# Nanobody substitutions against UPF0235 protein AUJ75_04355

Target, the bacterial UPF0235 protein AUJ75_04355: MNVTVDVRPRASRVKVVKNADDSLKVYLTKPAVDGEANRQLISVLADYYDVARSAVDIVRGQSSKKKLIKIERNK

Starting nanobody: EVQLVESGGGLVQAGGSLRLSCAASGFTVSSYQNYWYRQAPGKEREWVAAILIGGLTFYADSVKGRFTISRDNSKNTVYLQMNSLKPEDTAVYYCNVDSGDPSLGDLEYWGQGTQVTVSS

Computed backbone of the complex, before any changes:
């Protein structure tokens, strides 16, 4: 499945917020430097969807706050 | 109705340990994002630790390696194990939950707090 994520780096705490359209706003404590925020995002999304980190892929927006994420799930 | 009740605070010497408990009623702790905060006299309330819905944990730099957040779903309770306590850890400790879902009102709940005092 695909999900749109709006990333907020350098937040005071980690938080996941689900919007009405099932997109996510994700607050991360790491800065958007050297892929730190992206690595934290993958961990947070894997936790949220109860999947392995390898099942989470940033399909689009690697360097953007708005990202398209692919989540692999068993049928 | 949602209730959060903290316990386990007290007076302890530097280097000591305490375990705080946050007993929840009216909701299931594992369905929410759970947090510990603290507030020392004259300071702003600060985030200390988080445990997310799937069990992933995060810590503020000031407590990393010394504090451990956990939960026991059978008791519907979140814990904060505090080791190697320092006088600067003296504060009122609060547990906090957040639904993260605006369609449910995106409500935030706080306990009344428990005092931790670390003497030098």

The site on the target spans a strand (Lys15 to Lys18), a helical face (Gln40, Ser43, Val44, Asp47 and Tyr48) and loop residues including Arg13, Val14, Thr29 and Lys30. The nanobody meets it with its three binding loops, CDR1 to CDR3, and part of its framework. Numbering runs sequentially along each chain and follows no antibody scheme.

Every structure and binding outcome here comes from computation, and none has been measured. Each variant is built on and compared with the template, the best design up to that point.

## Gln33 to Phe and Asp101 to Ser

Q: What happens when the binder's Gln33 (CDR1) becomes Phe and Asp101 (CDR3) becomes Ser?

A: Predicted affinity falls, and the template stays. Gln33 lies against target Lys15 and Val16 and hydrogen-bonds to the Val16 backbone. Phe packs against Val16 and Tyr48 but cannot make that bond. Ser101 gives up the salt bridge to target Lys18. Either loss could contribute.

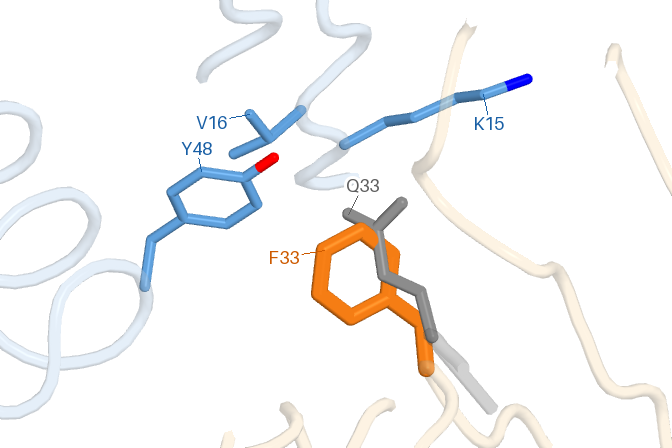
Gln33 to Phe near target Lys15, Val16 and Tyr48, with the old side chain gray, the new one orange and target residues blue. Each close-up shows one of several predicted models, with close polar atoms joined by dashes; only those that persist from model to model count as bonds in the text.

## Gly54 to Asp

Q: How does Asp compare with Gly54 in the binder's CDR2?

A: The variant is expected to be a much weaker binder and is set aside. The Gly54 backbone hydrogen-bonds to target Asp47. No reliable complex emerges with Asp, perhaps because it brings a negative charge close to another.

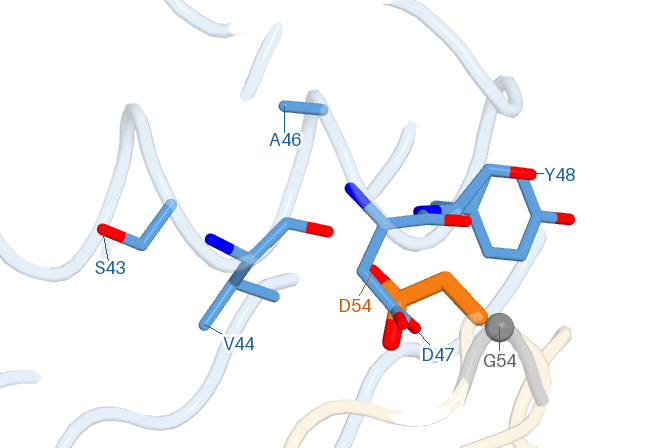
Gly54 to Asp, overlaid on the template's pose, near target Val44, Asp47 and Tyr48.

## Asp98 to Leu

Q: What follows from changing Asp98 to Leu in CDR3?

A: Computed binding goes up, and this variant becomes the template. Asp98 forms salt bridges with target Arg13 and Lys15. Leu loses both but still rests against Lys15, while binder Tyr37 gains packing against Arg13. Lysine's long hydrocarbon stem can suit a nonpolar neighbour, and burying Asp may cost more than its salt bridges repay.

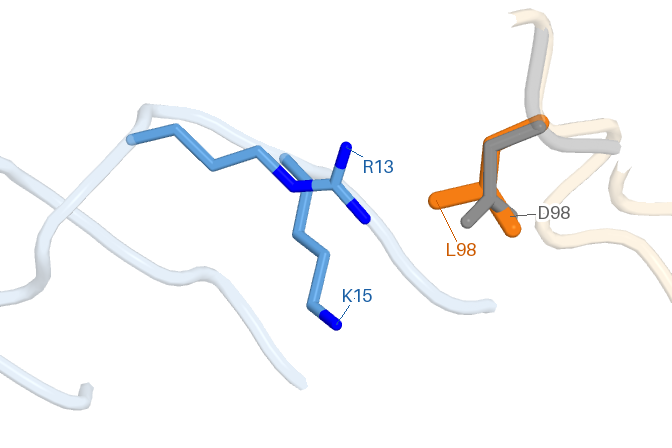
Asp98 to Leu beside target Arg13 and Lys15.

## Leu98 to Gln

Q: What does Gln do in place of the binder's Leu98?

A: It is predicted to weaken binding, so Leu stays. Gln keeps the packing against target Lys15 and adds hydrogen bonds to Lys15 and Arg13. However, Arg13 loses its packing with binder Tyr37, its hydrogen bond with Asn96 and its salt bridge with Glu108. Gln may draw the arginine away from better partners.

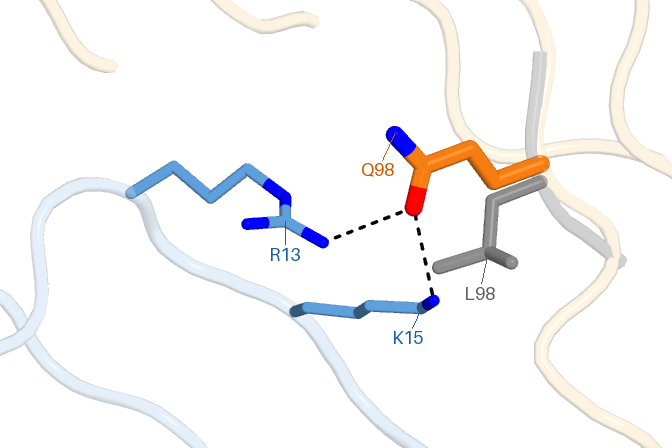
Leu98 to Gln beside target Arg13 and Lys15.

## Asp101 to Gln

Q: How does the design respond when Asp101 in CDR3 becomes Gln?

A: Predicted affinity holds about level, and the template keeps Asp. The salt bridge to target Lys18 disappears, and Gln only grazes Lys18 and Tyr48. The bridge therefore seems dispensable, which casts suspicion on Phe33 in the earlier pair without isolating it.

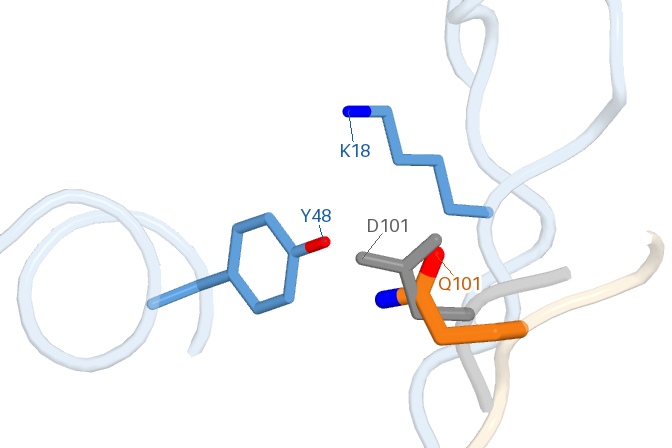
Dropping Asp101 for Gln near target Lys18 and Tyr48.

## Tyr35 to Pro and Phe58 to Leu

Q: What comes of pairing Tyr35 to Pro (CDR1) with Phe58 to Leu (CDR2)?

A: Computed binding goes down sharply, and neither is kept. Tyr35 packs against target Arg13 and hydrogen-bonds to the Val14 backbone, while Phe58 covers Val14, Gln40 and Val44. The variant has no dependable placement. Both aromatic rings are gone and proline may distort the binder's strand, but these effects cannot be separated.

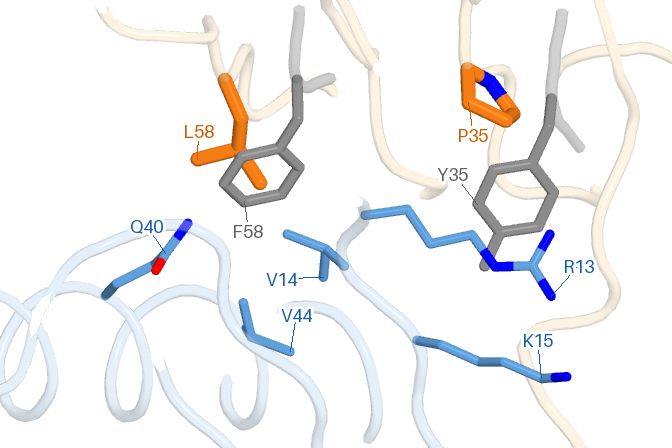
Tyr35 to Pro and Phe58 to Leu near target Arg13, Val14, Gln40 and Val44.

## Gly54 to Val

Q: How does Val fare in place of the binder's Gly54?

A: Predicted affinity drops, so Gly remains. Val keeps the backbone hydrogen bond to target Asp47 and packs against Asp47 and Asp50, and binder Ile53 gains a backbone bond to Asp47. These contacts do not explain the decline. Since Asp also fares poorly, the turn may need a backbone shape that glycine adopts most easily.

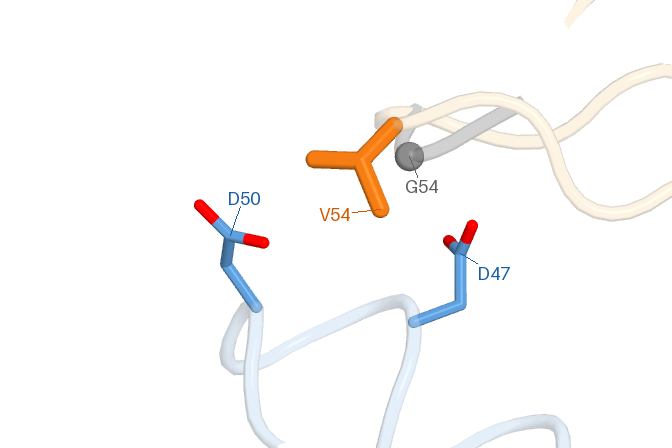
Gly54 to Val beside target Asp47 and Asp50.

## Leu56 to Phe

Q: What is the effect of Leu56 to Phe in CDR2?

A: Computed binding is essentially unchanged, and Leu stays. Both residues pack against target Ser43 and Asp47 and keep a backbone hydrogen bond to Asp47. Phe trades target Val44 for Ala46 and Arg53. Binder Ile53 gains a backbone bond to target Asp47, Phe58 reaches Ser43, and Asp61 forms a salt bridge with Lys30. The larger ring appears to fit without a net benefit.

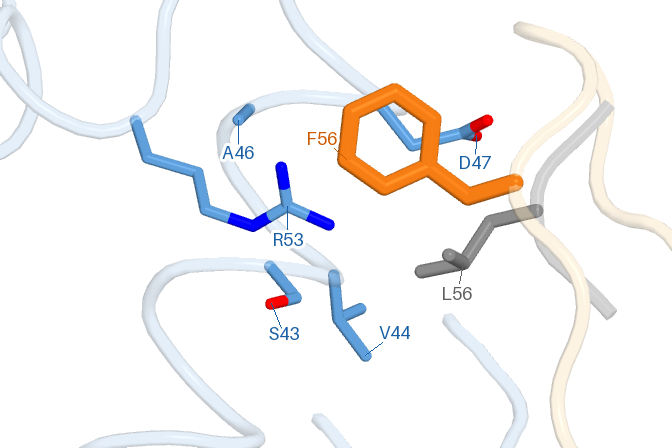
Leu56 to Phe among target Ser43, Val44, Ala46, Asp47 and Arg53.

## Phe58 to Pro

Q: What happens when Phe58 in CDR2 becomes Pro?

A: The substitution is predicted to diminish binding severely and is dropped. Phe58 spreads over target Val14, Gln40 and Val44, whereas the variant has no credible bound arrangement. Proline is too small to cover that patch and lacks a backbone NH, so both packing and local structure may suffer.

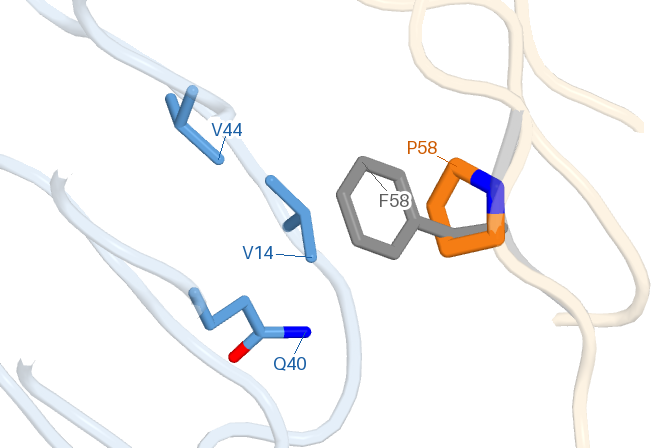
Phe58 to Pro, overlaid on the template's pose, near target Val14, Gln40 and Val44.

## Asn96 to Tyr

Q: How does Tyr compare with Asn96 in CDR3?

A: Predicted affinity falls steeply, and Asn is retained. Asn96 hydrogen-bonds to target Arg13, which binder Tyr35, Tyr37, Trp47 and Glu108 also surround. With Tyr the complex cannot be placed reliably, plausibly because another ring overfills this space.

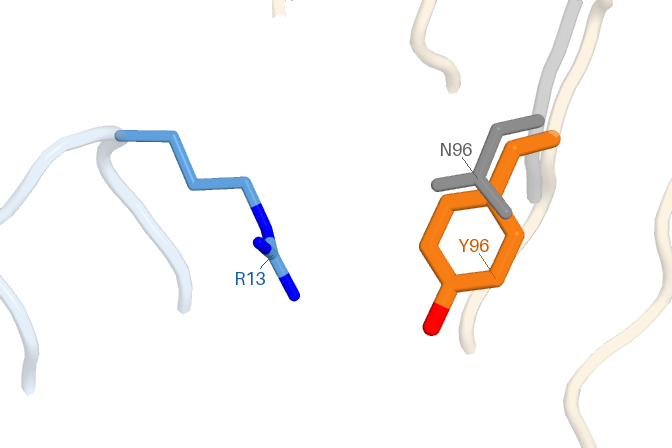
Asn96 to Tyr beside target Arg13.

## Ile53 to Arg and Pro102 to Asn

Q: What results from combining Ile53 to Arg (CDR2) with Pro102 to Asn (CDR3)?

A: The pair is predicted to boost binding, and both enter the template. Ile53 only brushes target Asp47 and Tyr48, whereas the longer Arg packs against Tyr48 and hydrogen-bonds to its backbone. Pro102 rests against target Lys18 in the template. Asn instead packs against Val17, hydrogen-bonds to Asn19 and makes a backbone-to-backbone bond with Lys18, possibly using the NH that proline lacks. Neither substitution can be credited alone.

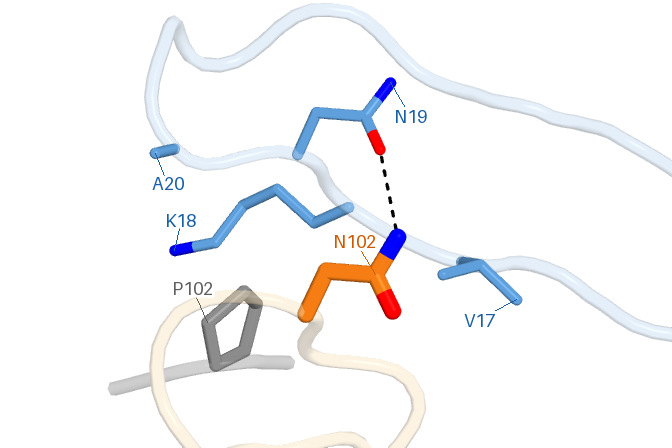
Pro102 to Asn near target Val17, Lys18 and Asn19.

## Tyr35 to Thr

Q: What does Thr do in place of Tyr35 in CDR1?

A: This variant is expected to be a far weaker binder, so Tyr stays. Thr still packs against target Arg13 and hydrogen-bonds to it, and binder Leu52 gains contact with target Asp47. The bond to the Val14 backbone is lost, though. Tyrosine's reach and broad ring probably matter more than simply having a hydroxyl.

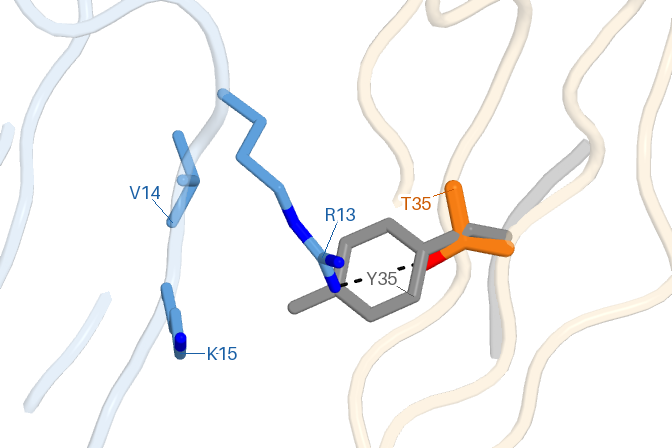
Tyr35 to Thr near target Arg13, Val14 and Lys15.

## Gly100 to Tyr

Q: How does the design respond when Gly100 in CDR3 becomes Tyr?

A: Predicted affinity rises, and Tyr100 joins the template. The backbone-to-backbone hydrogen bond with target Lys18 survives, and the new ring packs against Val16 and Tyr48. Binder Leu52 shifts its contact from target Val14 to Asp47, and binder Asn102 loses its bond to Asn19. Covering nonpolar surface that glycine cannot reach likely outweighs those losses.

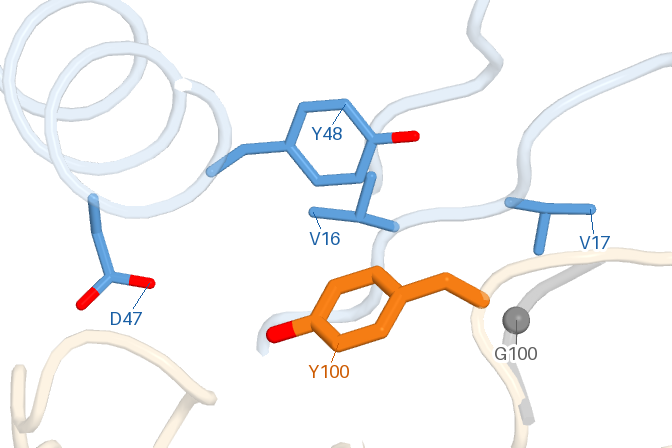
Gly100 to Tyr near target Val16, Val17 and Tyr48.

## Glu108 to Trp

Q: What follows from changing Glu108 to Trp in CDR3?

A: Computed binding goes down a long way, and Glu is kept. Glu108 supplies the template's salt bridge to target Arg13. The variant yields no trustworthy complex, and the missing charge, the added bulk or both may be responsible.

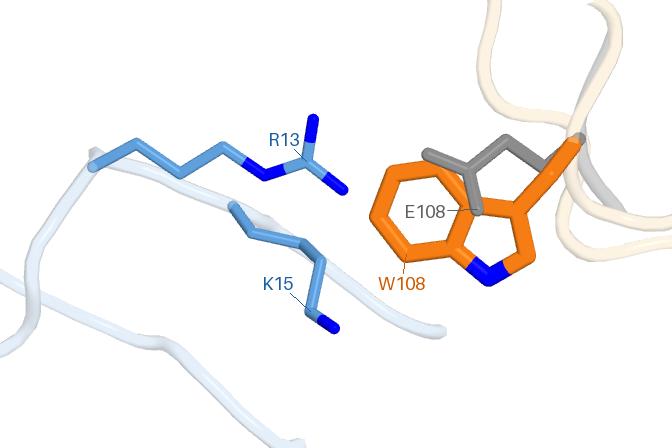
Glu108 to Trp, overlaid on the template's pose, near target Arg13 and Lys15.

## Gln33 to Trp and Tyr35 to Trp

Q: What happens when Gln33 and Tyr35 in CDR1 both become Trp?

A: Together they are predicted to weaken binding greatly, and the template stands. Gln33 and Tyr35 hydrogen-bond to the target backbone at Val16 and Val14, respectively. The variant's placement is uncertain. Two bulky rings may be unable to reproduce those bonds, though neither is tested alone.

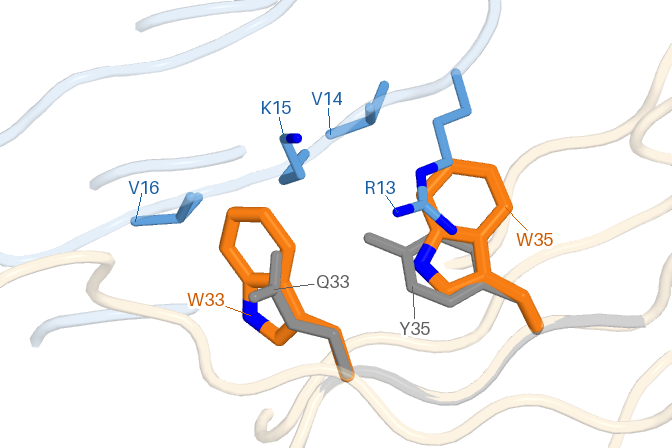
Gln33 to Trp and Tyr35 to Trp, overlaid on the template's pose, along target Arg13 to Val16.

## Leu52 to Gly and Asp101 to Thr

Q: What comes of Leu52 to Gly (CDR2) together with Asp101 to Thr (CDR3)?

A: Predicted affinity plunges, and both are discarded. Leu52 packs against target Val44 and Asp47, and Asp101 pairs with Lys18. No convincing complex is found for the variant. Because Gln is tolerated at 101, a gap left by Leu52 is the likelier cause, although this pair cannot prove it.

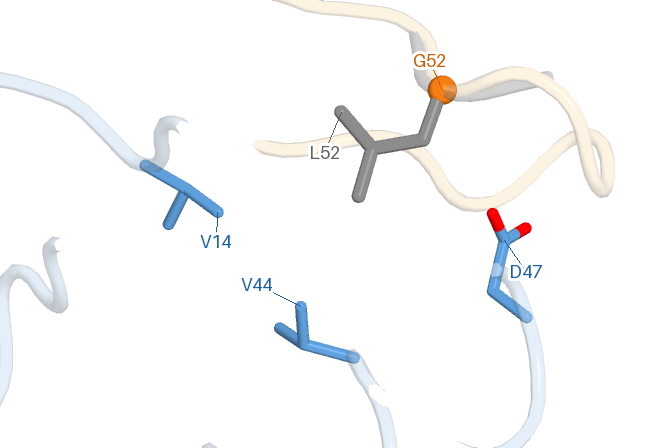
Leu52 to Gly, overlaid on the template's pose, near target Val14, Val44 and Asp47.

## Asn96 to Asp

Q: How does Asp compare with Asn96 in CDR3?

A: Computed binding stays about the same, and the template keeps Asn. The hydrogen bond to target Arg13 becomes a salt bridge. Unlike Tyr, Asp matches Asn in size, which suggests that fit matters more here than charge.

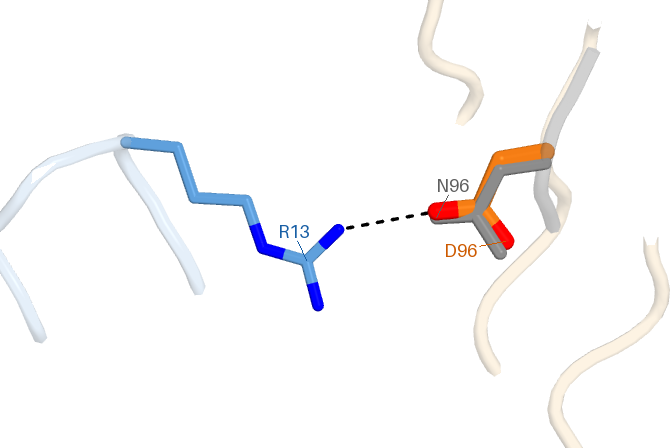
Asn96 to Asp beside target Arg13.

## The resulting design

The best design carries Ile53 to Arg, Asp98 to Leu, Gly100 to Tyr and Pro102 to Asn. It is expected to be a much stronger binder than the starting nanobody. Its interface is modelled with confidence, although binder Lys64 sits near the like charge of target Lys30.

Final nanobody: EVQLVESGGGLVQAGGSLRLSCAASGFTVSSYQNYWYRQAPGKEREWVAAILRGGLTFYADSVKGRFTISRDNSKNTVYLQMNSLKPEDTAVYYCNVLSYDNSLGDLEYWGQGTQVTVSS

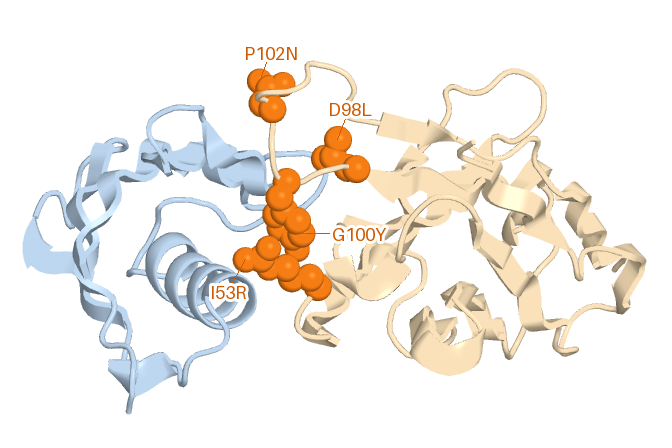
The whole final complex, with the target pale blue, the binder pale orange and side chains that differ from the start as orange spheres.

## What this target wants from a binder

Around target Arg13, the predictions favor a close-fitting enclosure: binder Tyr35, Tyr37 and Trp47, an acidic Glu108, and a small polar Asn or Asp at 96. Bulky rings at 96 or 108 fare badly.

Along the target's strand, they favor hydrogen bonds to the backbone, made by Gln33, Tyr35 and the main chain at 100 and 102. Nonpolar contact also helps, with Leu98 against target Lys15 and Tyr100 against Val16 and Tyr48. Salt bridges are not automatically valuable, since Leu outperforms Asp at 98 and the charge at 101 appears optional.

On the target's helix, they favor hydrophobic cover from Leu52, Phe58 and either Leu or Phe at 56, with Gly54 in the turn that bonds to target Asp47. Arg53 against target Tyr48 is supported only in combination with Asn102.

The predictions argue against Asp or Val at 54, Pro at 58, Gln at 98, and giving up Tyr35, whose replacement fares poorly in every variant tried.